Side-chain substitutions in an antibody Fv against an Actinomyces ABM domain-containing protein

The starting design was an antibody Fv, modelled against a helix, loop and strand near the C-terminus of an ABM domain-containing protein from Actinomyces. All structures and binding outcomes described here were computational estimates, and none was measured.

Target sequence, possibly one domain of the protein: MITIIATFAVPEANRERFVELGRRLVAGSLAEVGNVSYQFVVSREDAGAFAFVEGWADAAAIDAHNASEHFTTLIPRLVELSDEAPVITQYEEV

Starting Fv: VH: QVQLQESGPGLVKPSETLSLTCTVSGFSMRGYMWHWVRQAPGKGLEWLGVILSNVLPYYNTPFTSRLTISVDTSKNQFSLKLSSVTAADTAVYYCARSRGKYFDHWGQGTLVTVSS VL: EIVLTQSPDFQSVTPKEKVTITCRASQSIDDDLHWYQQKPDQSPKLLIKHASELLSGIPSRFSGSGSGTDFTLTINSLEAEDAATYYCQQLDNMKFTFGQGTKLEIK

Structure prediction before any mutation:
């Protein structure tokens, strides 16, 4: 299993739309066969700090996700709502 | 202070692959977008593509079949490979950084000539 | 794809003149239009972000205005060092595009 944590910094003016689009990304991602989990969260300390915490069965599942219609449609819009480039990091269980 | 420096061969034969590397110094690559932009002699700026978060490339439409952008975070570098080049690919190639919607840092540029 | 069209392509200018360069977007881009200066044999340099926000260290004779589709870069009292090519740029759907450029030369 591969865990992905993707973090976004979103200015106040864009947060409502970011949440709207982020929820659509969650819905599409949870429907994928290779998805183990997909959680969309905001920092309790910084209302502009968002994250997607994702579990994927394997690298092929991640490749399928990155090619999916919901990913390719929504990620560019989420990035454009952000102050800076998101940080996306992949993890393996220890 | 952030500095970007392009490196690679200045002459490439037609039909071969143009390969360039941008070395990033003074800053971590995380949290930024890393771009390649080119400028044919006497012409305007042409955006080629970007790599986001070291893993997500986005390419300008004419280049989607020929362009690969990749990152080596251990060396703090990102690279351009442009396959099947012709004389039309002769240009100054810039690497550049953006944090959001605009470019805040540029390399000095390197001229690549495609010629027999 | 959003197309940026600059006007004029080229202008011969005299020091101390007021110079105006325009950029038109094919669709509304709100205020997300950015201006760059490129002197001969140099890399581009960001002057103005978000249509009107002047970068630190850029002379106050430079200003930008506009929103939606029509944008203007103004140099209120041209200096000889301002002879350069100027580009506008925007981002939409992870595609970065430049205007074709406006070259200013000193008479």
């Amino acid at each position: 299993m591969i865990t992905i944590i993707a973090t976004f910094a979103v200015p106040e003016a864009n947060r409502e739309r970011f949440v709207e689009l982020g929820r659509r990304l969650v819905a599409g991602s949870l429907a994928e066969v290779g998805n183990v989990s997909y959680q969309f969260v905001v920092s309790r300390e910084d209302a502009g700090a968002f994250a997607f915490v994702e579990g994927w069965a394997d690298a092929a599942a991640i490749d399928a996700h990155n090619a999916s219609e919901h990913f390719t449609t929504l990620i560019p819009r989420l990035v454009e709502l952000s102050d800076e480039a998101p940080v996306i990091t992949q993890y393996e269980e220890v | 202070q952030v500095q970007l420096q392009e490196s690679g061969p200045g002459l490439v034969k037609p039909s071969e692959t143009l390969s360039l590397t941008c070395t990033v110094s003074g800053f971590s690559m995380r949290g930024y977008m890393w771009h390649w932009v080119r400028q044919a002699p006497g012409k305007g700026l042409e955006w080629l593509g970007v790599i986001l978060s070291n893993v997500l490339p986005y390419y300008n439409t004419p280049f989607t079949s020929r362009l690969t952008i990749s990152v080596d975070t251990s060396k703090n570098q990102f690279s351009l490979k442009l396959s099947s080049v012709t004389a039309a690919d002769t240009a100054v190639y810039y690497c550049a950084r953006s944090r959001g919607k605009y470019f805040d840092h540029w390399g000095q540029g390197t001229l690549v000539t495609v010629s027999s | 794809e959003i197309v940026l069209t600059q006007s004029p392509d080229f202008q011969s200018v005299t020091p101390k003149e007021k110079v105006t360069i325009t950029c038109r977007a094919s669709q509304s881009i709100d205020d997300d239009l950015h201006w760059y200066q490129q002197k001969p044999d140099q890399s581009p340099k960001l002057l103005i972000k978000h249509a009107s926000e002047l970068l630190s260290g850029i002379p106050s004779r430079f200003s930008g205005s506009g929103s939606g589709t029509d944008f203007t870069l103004t140099i209120n009292s041209l200096e000889a060092e301002d002879a350069a090519t100027y580009y506008c740029q925007q981002l939409d759907n992870m595609k970065f595009t430049f205007g074709q450029g406006t070259k200013l030369e000193i008479k």

Numbering runs sequentially along each chain, without an antibody scheme. VH Gly31 and Arg99 made main-chain hydrogen bonds with target Ala85, and VH Arg99 also formed a salt bridge with target Glu84. CDR-H2 lay against target Phe71, Pro76, Pro86 and Ile88, while CDR-L3 met the target helix at Pro76, Val79 and Glu80. Each variant was built on the running best and compared with it, and only improvements were carried forward.

1. VH p.Arg30Glu, in CDR-H1, was predicted to be harmless, ranking level with the start. The arginine had hydrogen-bonded to target Thr89, whereas the glutamate only grazed target Val87. Losing that bond and reversing the charge made little difference, which suggested that the contact contributed little.

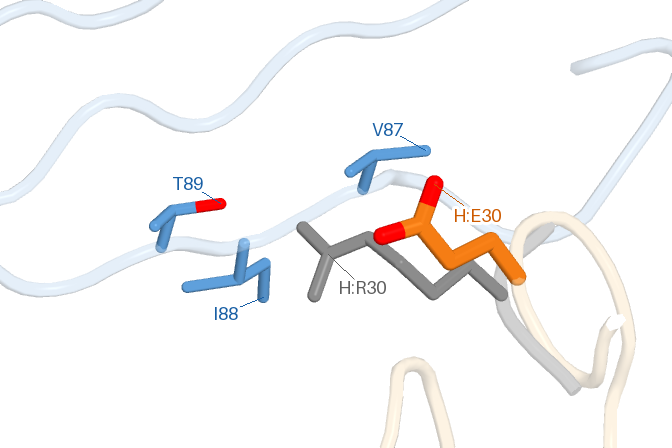
VH p.Arg30Glu near target Val87, Ile88 and Thr89, with the old side chain gray, the new one orange and target residues blue. In every panel, a dashed line is a polar contact in that particular model; the text goes by what most predictions agree on, which may be fewer bonds.

2. VH p.Arg99Lys, in CDR-H3, ranked lower. Lysine kept the positive charge but only brushed target Glu84, losing both the salt bridge and the main-chain bond to target Ala85. Arginine's longer reach and broad guanidinium group probably mattered beyond charge alone.

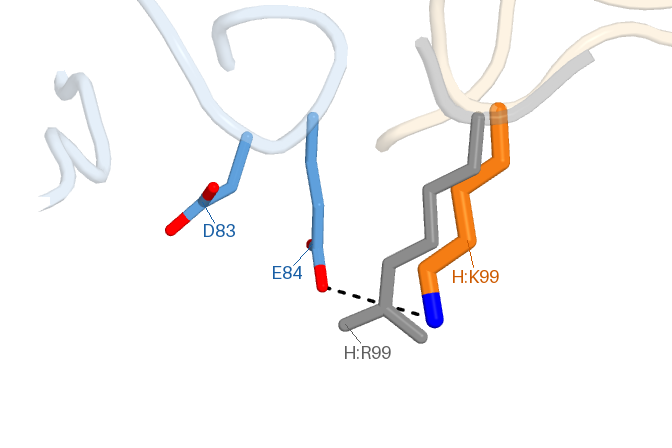
VH p.Arg99Lys beside target Asp83 and Glu84.

3. With VH p.Met33Leu, in CDR-H1, the design came out behind in the prediction. Both side chains rested against target Ala85, so the contacts did not explain the drop. Branched leucine may have fitted the space less easily than flexible methionine.

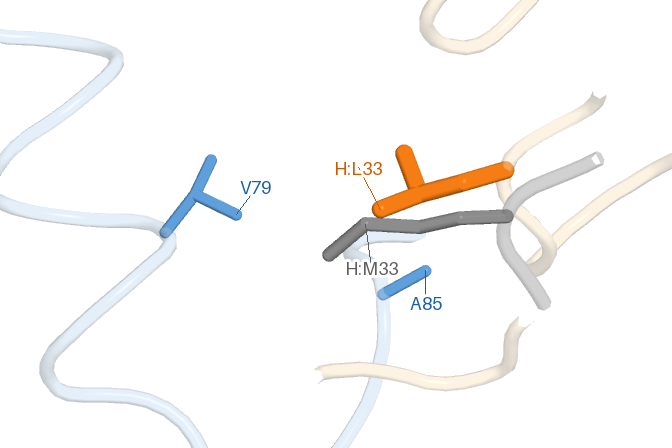
VH p.Met33Leu with target Val79 and Ala85.

4. Combining VH p.Leu52Glu in CDR-H2 with VH p.Arg99His in CDR-H3 was predicted to be severely damaging. VH Leu52 had lain against target Pro86, and VH Arg99 had engaged target Glu84 and Ala85, but the variant could not be placed reliably. A carboxylate is a poor partner for a proline ring, and histidine is shorter than arginine and mostly neutral, so either substitution could have been responsible.

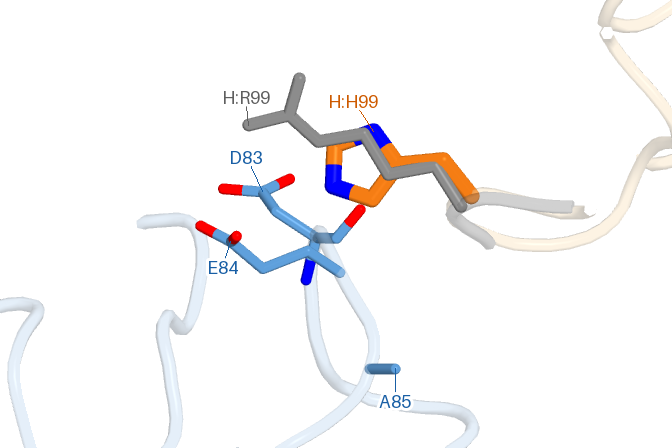
VH p.Arg99His overlaid on the earlier design's pose, with target Asp83, Glu84 and Ala85.

5. VH p.Tyr32Glu, in CDR-H1, ranked far lower. The tyrosine had made only glancing contact with target Ala85, too little to explain the loss, and the variant gave no dependable binding geometry. The ring may have supported the antibody's own loops, or the new charge may have been unwelcome near the acidic target loop.

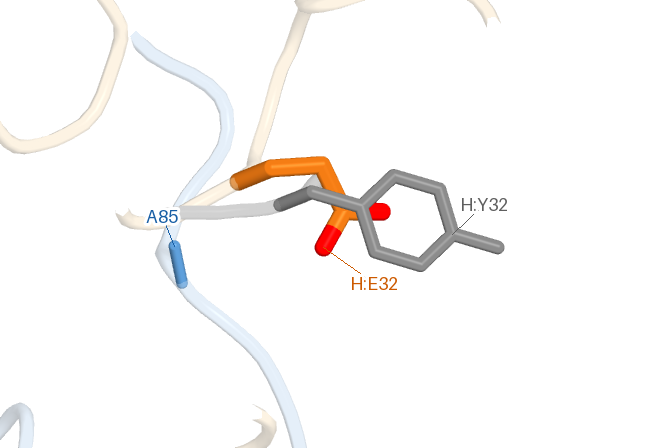
VH p.Tyr32Glu next to target Ala85.

6. VH p.Gly31Arg in CDR-H1, together with VL p.Glu53Thr in CDR-L2, ranked higher, and both entered the running best. VH Arg31 kept the main-chain bond to target Ala85, added a salt bridge to target Glu84 and leaned on target Val87. VL position 53 had no consistent target contact before or after. The new contacts made chemical sense beside an acidic loop, but neither substitution was tested alone, so the gain belonged to the pair.

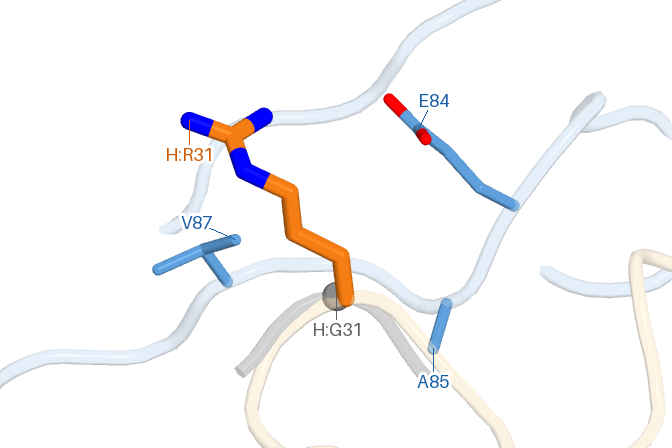
VH p.Gly31Arg with target Glu84, Ala85 and Val87.

7. The variant carrying VH p.Arg30Tyr in CDR-H1 and VH p.Ser53Arg in CDR-H2 came out far behind in the prediction. No trustworthy pose emerged. Previously, VH Arg30 had bonded to target Thr89, while VH Ser53 had hydrogen-bonded to the backbone of target Pro86 and touched target Ile88. Crowding by arginine in the serine's small space was a plausible cause, although the two effects were not separated.

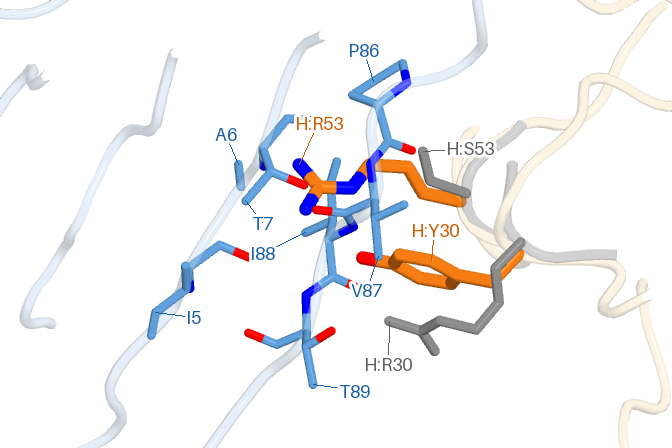
VH p.Ser53Arg and p.Arg30Tyr overlaid on the earlier design's pose, with target Ile5 to Thr7 and Pro86 to Thr89.

8. VH p.Met33Leu, now tested in the running best containing VH Arg31, again ranked lower. Contact with target Ala85 persisted, and VH Arg31 even gained a hydrogen bond to target Thr7. The contacts left the loss unexplained, but its recurrence supported a preference for methionine's shape.

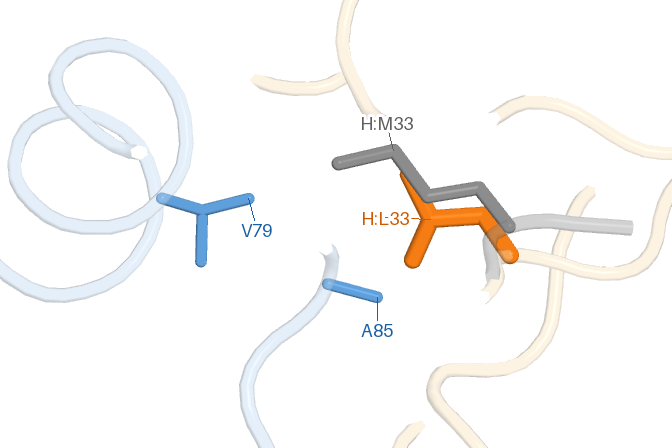
VH p.Met33Leu beside target Val79 and Ala85.

9. VH p.Leu56Ala in CDR-H2 plus VL p.Met94Trp in CDR-L3 was predicted to be very harmful. VH Leu56 had covered target Phe71 and Ile88, and VL Met94 had covered target Pro76 and Val79. The variant's placement was uncertain. Alanine could have left a hydrophobic gap, tryptophan could have crowded the helix, or both.

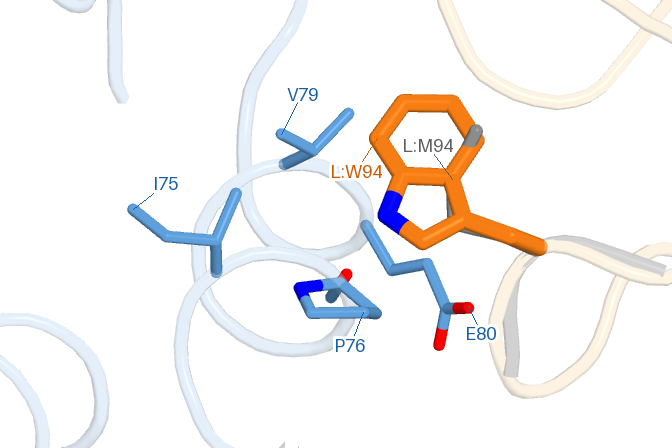
VL p.Met94Trp overlaid on the earlier design's pose, with target Ile75, Pro76, Val79 and Glu80.

10. VH p.Gly100Ile, in CDR-H3, was predicted to be strongly advantageous and joined the running best. Glycine had scarcely reached target Asp83, whereas isoleucine nestled against target Val79 and Glu84. The likely benefit was filling unused space with nonpolar surface, which suits both valine and the methylene groups of glutamate. As the only substitution in this variant, it could be credited with the gain.

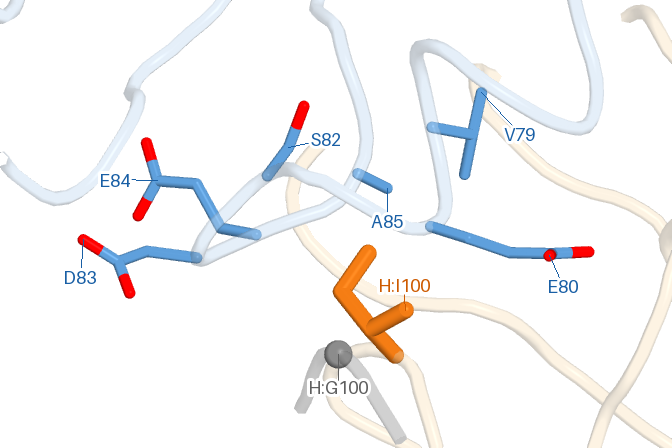
VH p.Gly100Ile with target Val79, Glu80 and Ser82 to Ala85.

11. VH p.Arg30Trp, in CDR-H1, was predicted to be tolerated but brought no gain. It traded the hydrogen bond to target Thr89 for packing against target Val87. With arginine, glutamate and tryptophan faring alike, this position appeared permissive.

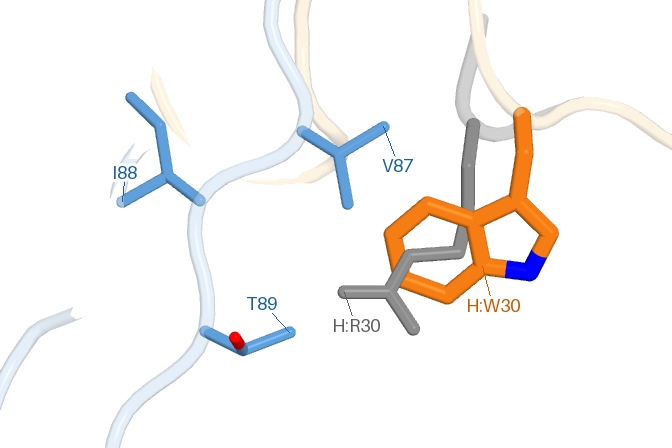
VH p.Arg30Trp near target Val87, Ile88 and Thr89.

12. VL p.Asp30Gly, in CDR-L1, left the ranking essentially unchanged. Neither residue made lasting contact with the target, so the acidic side chain was probably too distant for its removal to matter.

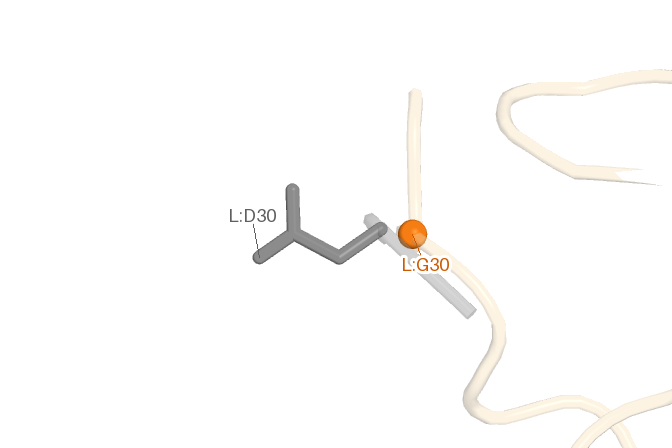
VL p.Asp30Gly, with no target residue near enough to be drawn.

13. VH p.Met33Phe, in CDR-H1, was predicted to be harmful. In the running best, methionine only skimmed target Val79 and Ala85, and phenylalanine packed against both. However, VH Ser53 lost its hydrogen bond to the backbone of target Pro86 and its contact with target Ile88. The rigid ring seemed to gain local contact at its neighbour's expense, consistent with a site that preferred a slim, flexible chain.

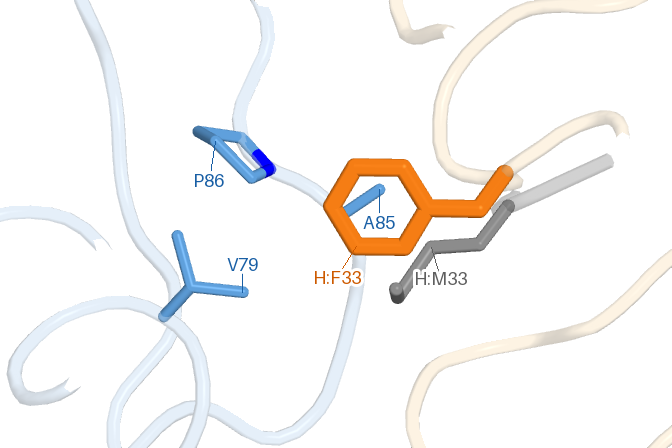
VH p.Met33Phe with target Val79, Ala85 and Pro86.

14. After VH p.Tyr58Phe, in CDR-H2, the design ranked about level with the running best. Either ring sat against target Pro76, a common aromatic-proline pairing, so the hydroxyl appeared dispensable.

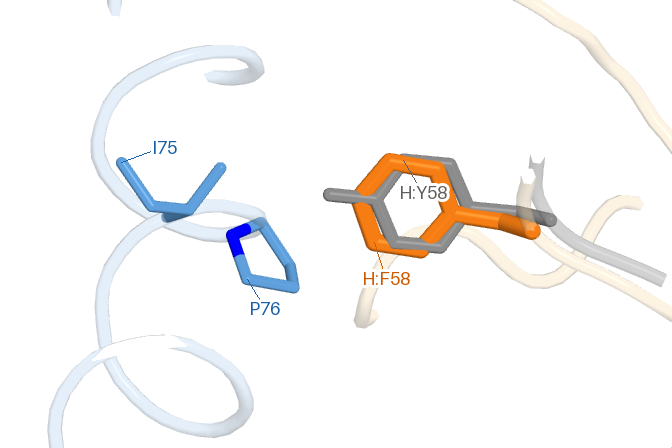
VH p.Tyr58Phe beside target Ile75 and Pro76.

15. VL p.Met94Arg, in CDR-L3, ranked much lower. Arginine retained the contact with target Pro76 and the main-chain bond to target Glu80, and it added a hydrogen bond to the backbone of target Thr72, but it no longer covered target Val79. Elsewhere, VH Ile100 gained contact with target Ala85, while VH Leu56 lost target Ile88. The additions apparently could not offset lost hydrophobic packing and a charge placed on a nonpolar patch.

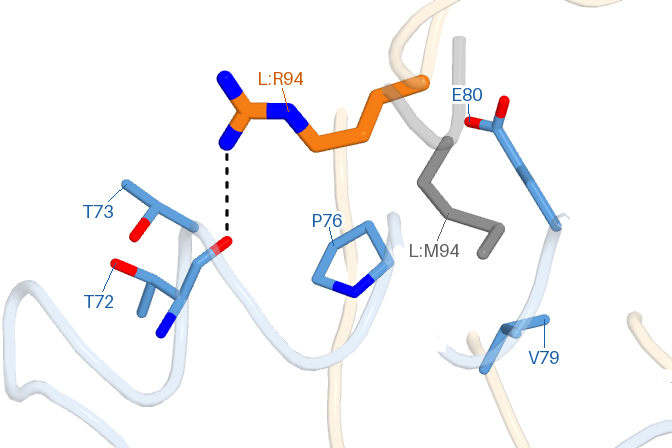
VL p.Met94Arg with target Thr72, Thr73, Pro76, Val79 and Glu80.

16. Pairing VH p.Arg31Val in CDR-H1 with VH p.Ile100His in CDR-H3 put the design far behind in the prediction. Valine still touched target Val87 but lost target Glu84 and the main-chain bond to target Ala85. Histidine hydrogen-bonded to the target backbone at Val79 and Ser82 and contacted target Val79, Glu80, Asp83 and Glu84. VH Met33 and Arg99 regained contacts with target Ala85, and VH Ser53 bonded to the backbone of target Ile88, while VL Leu91 lost target Glu80. The added contacts did not account for the result. Burying a polar ring or removing the arginine may have been costly, but neither was isolated.

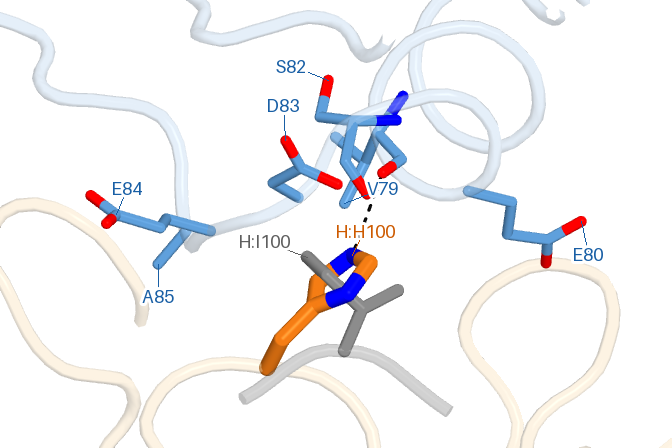
VH p.Ile100His with target Val79, Glu80 and Ser82 to Ala85.

The overall best was variant 10, carrying VH p.Gly31Arg, VH p.Gly100Ile and VL p.Glu53Thr. It ranked far higher than the start, and its interface was confidently predicted. In that model, VH Arg31 and Arg99 packed against target Glu84 without their earlier salt bridges. VL Asp92 formed a salt bridge with target Arg77, though it remained near the like-charged target Glu80.

Final Fv: VH: QVQLQESGPGLVKPSETLSLTCTVSGFSMRRYMWHWVRQAPGKGLEWLGVILSNVLPYYNTPFTSRLTISVDTSKNQFSLKLSSVTAADTAVYYCARSRIKYFDHWGQGTLVTVSS VL: EIVLTQSPDFQSVTPKEKVTITCRASQSIDDDLHWYQQKPDQSPKLLIKHASTLLSGIPSRFSGSGSGTDFTLTINSLEAEDAATYYCQQLDNMKFTFGQGTKLEIK

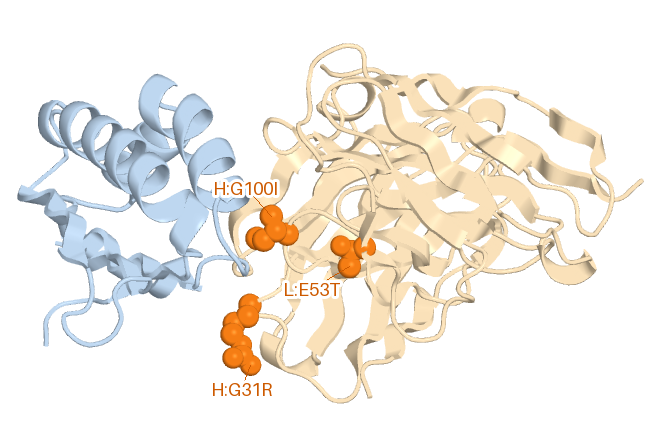
The whole final complex, with the target pale blue, the binder pale orange and side chains that differ from the start as orange spheres.

Against this target, the predictions favored nonpolar cover over the helix, with isoleucine at VH 100 and methionine at VL 94 around target Val79, and an aromatic ring at VH 58 on target Pro76. Beside the acidic target loop, they favored designs with arginine at VH 31 and VH 99. The best design also kept a small hydrogen-bonding serine at VH 53 and leucines at VH 52 and VH 56, although these were only ever changed alongside other residues. VH 30 and VL 30 had room for variation. The predictions argued against leucine or phenylalanine in place of VH Met33, glutamate in place of VH Tyr32, lysine at VH 99 and arginine at VL 94, and extra hydrogen bonds did not rescue variants that gave up well-fitted nonpolar side chains.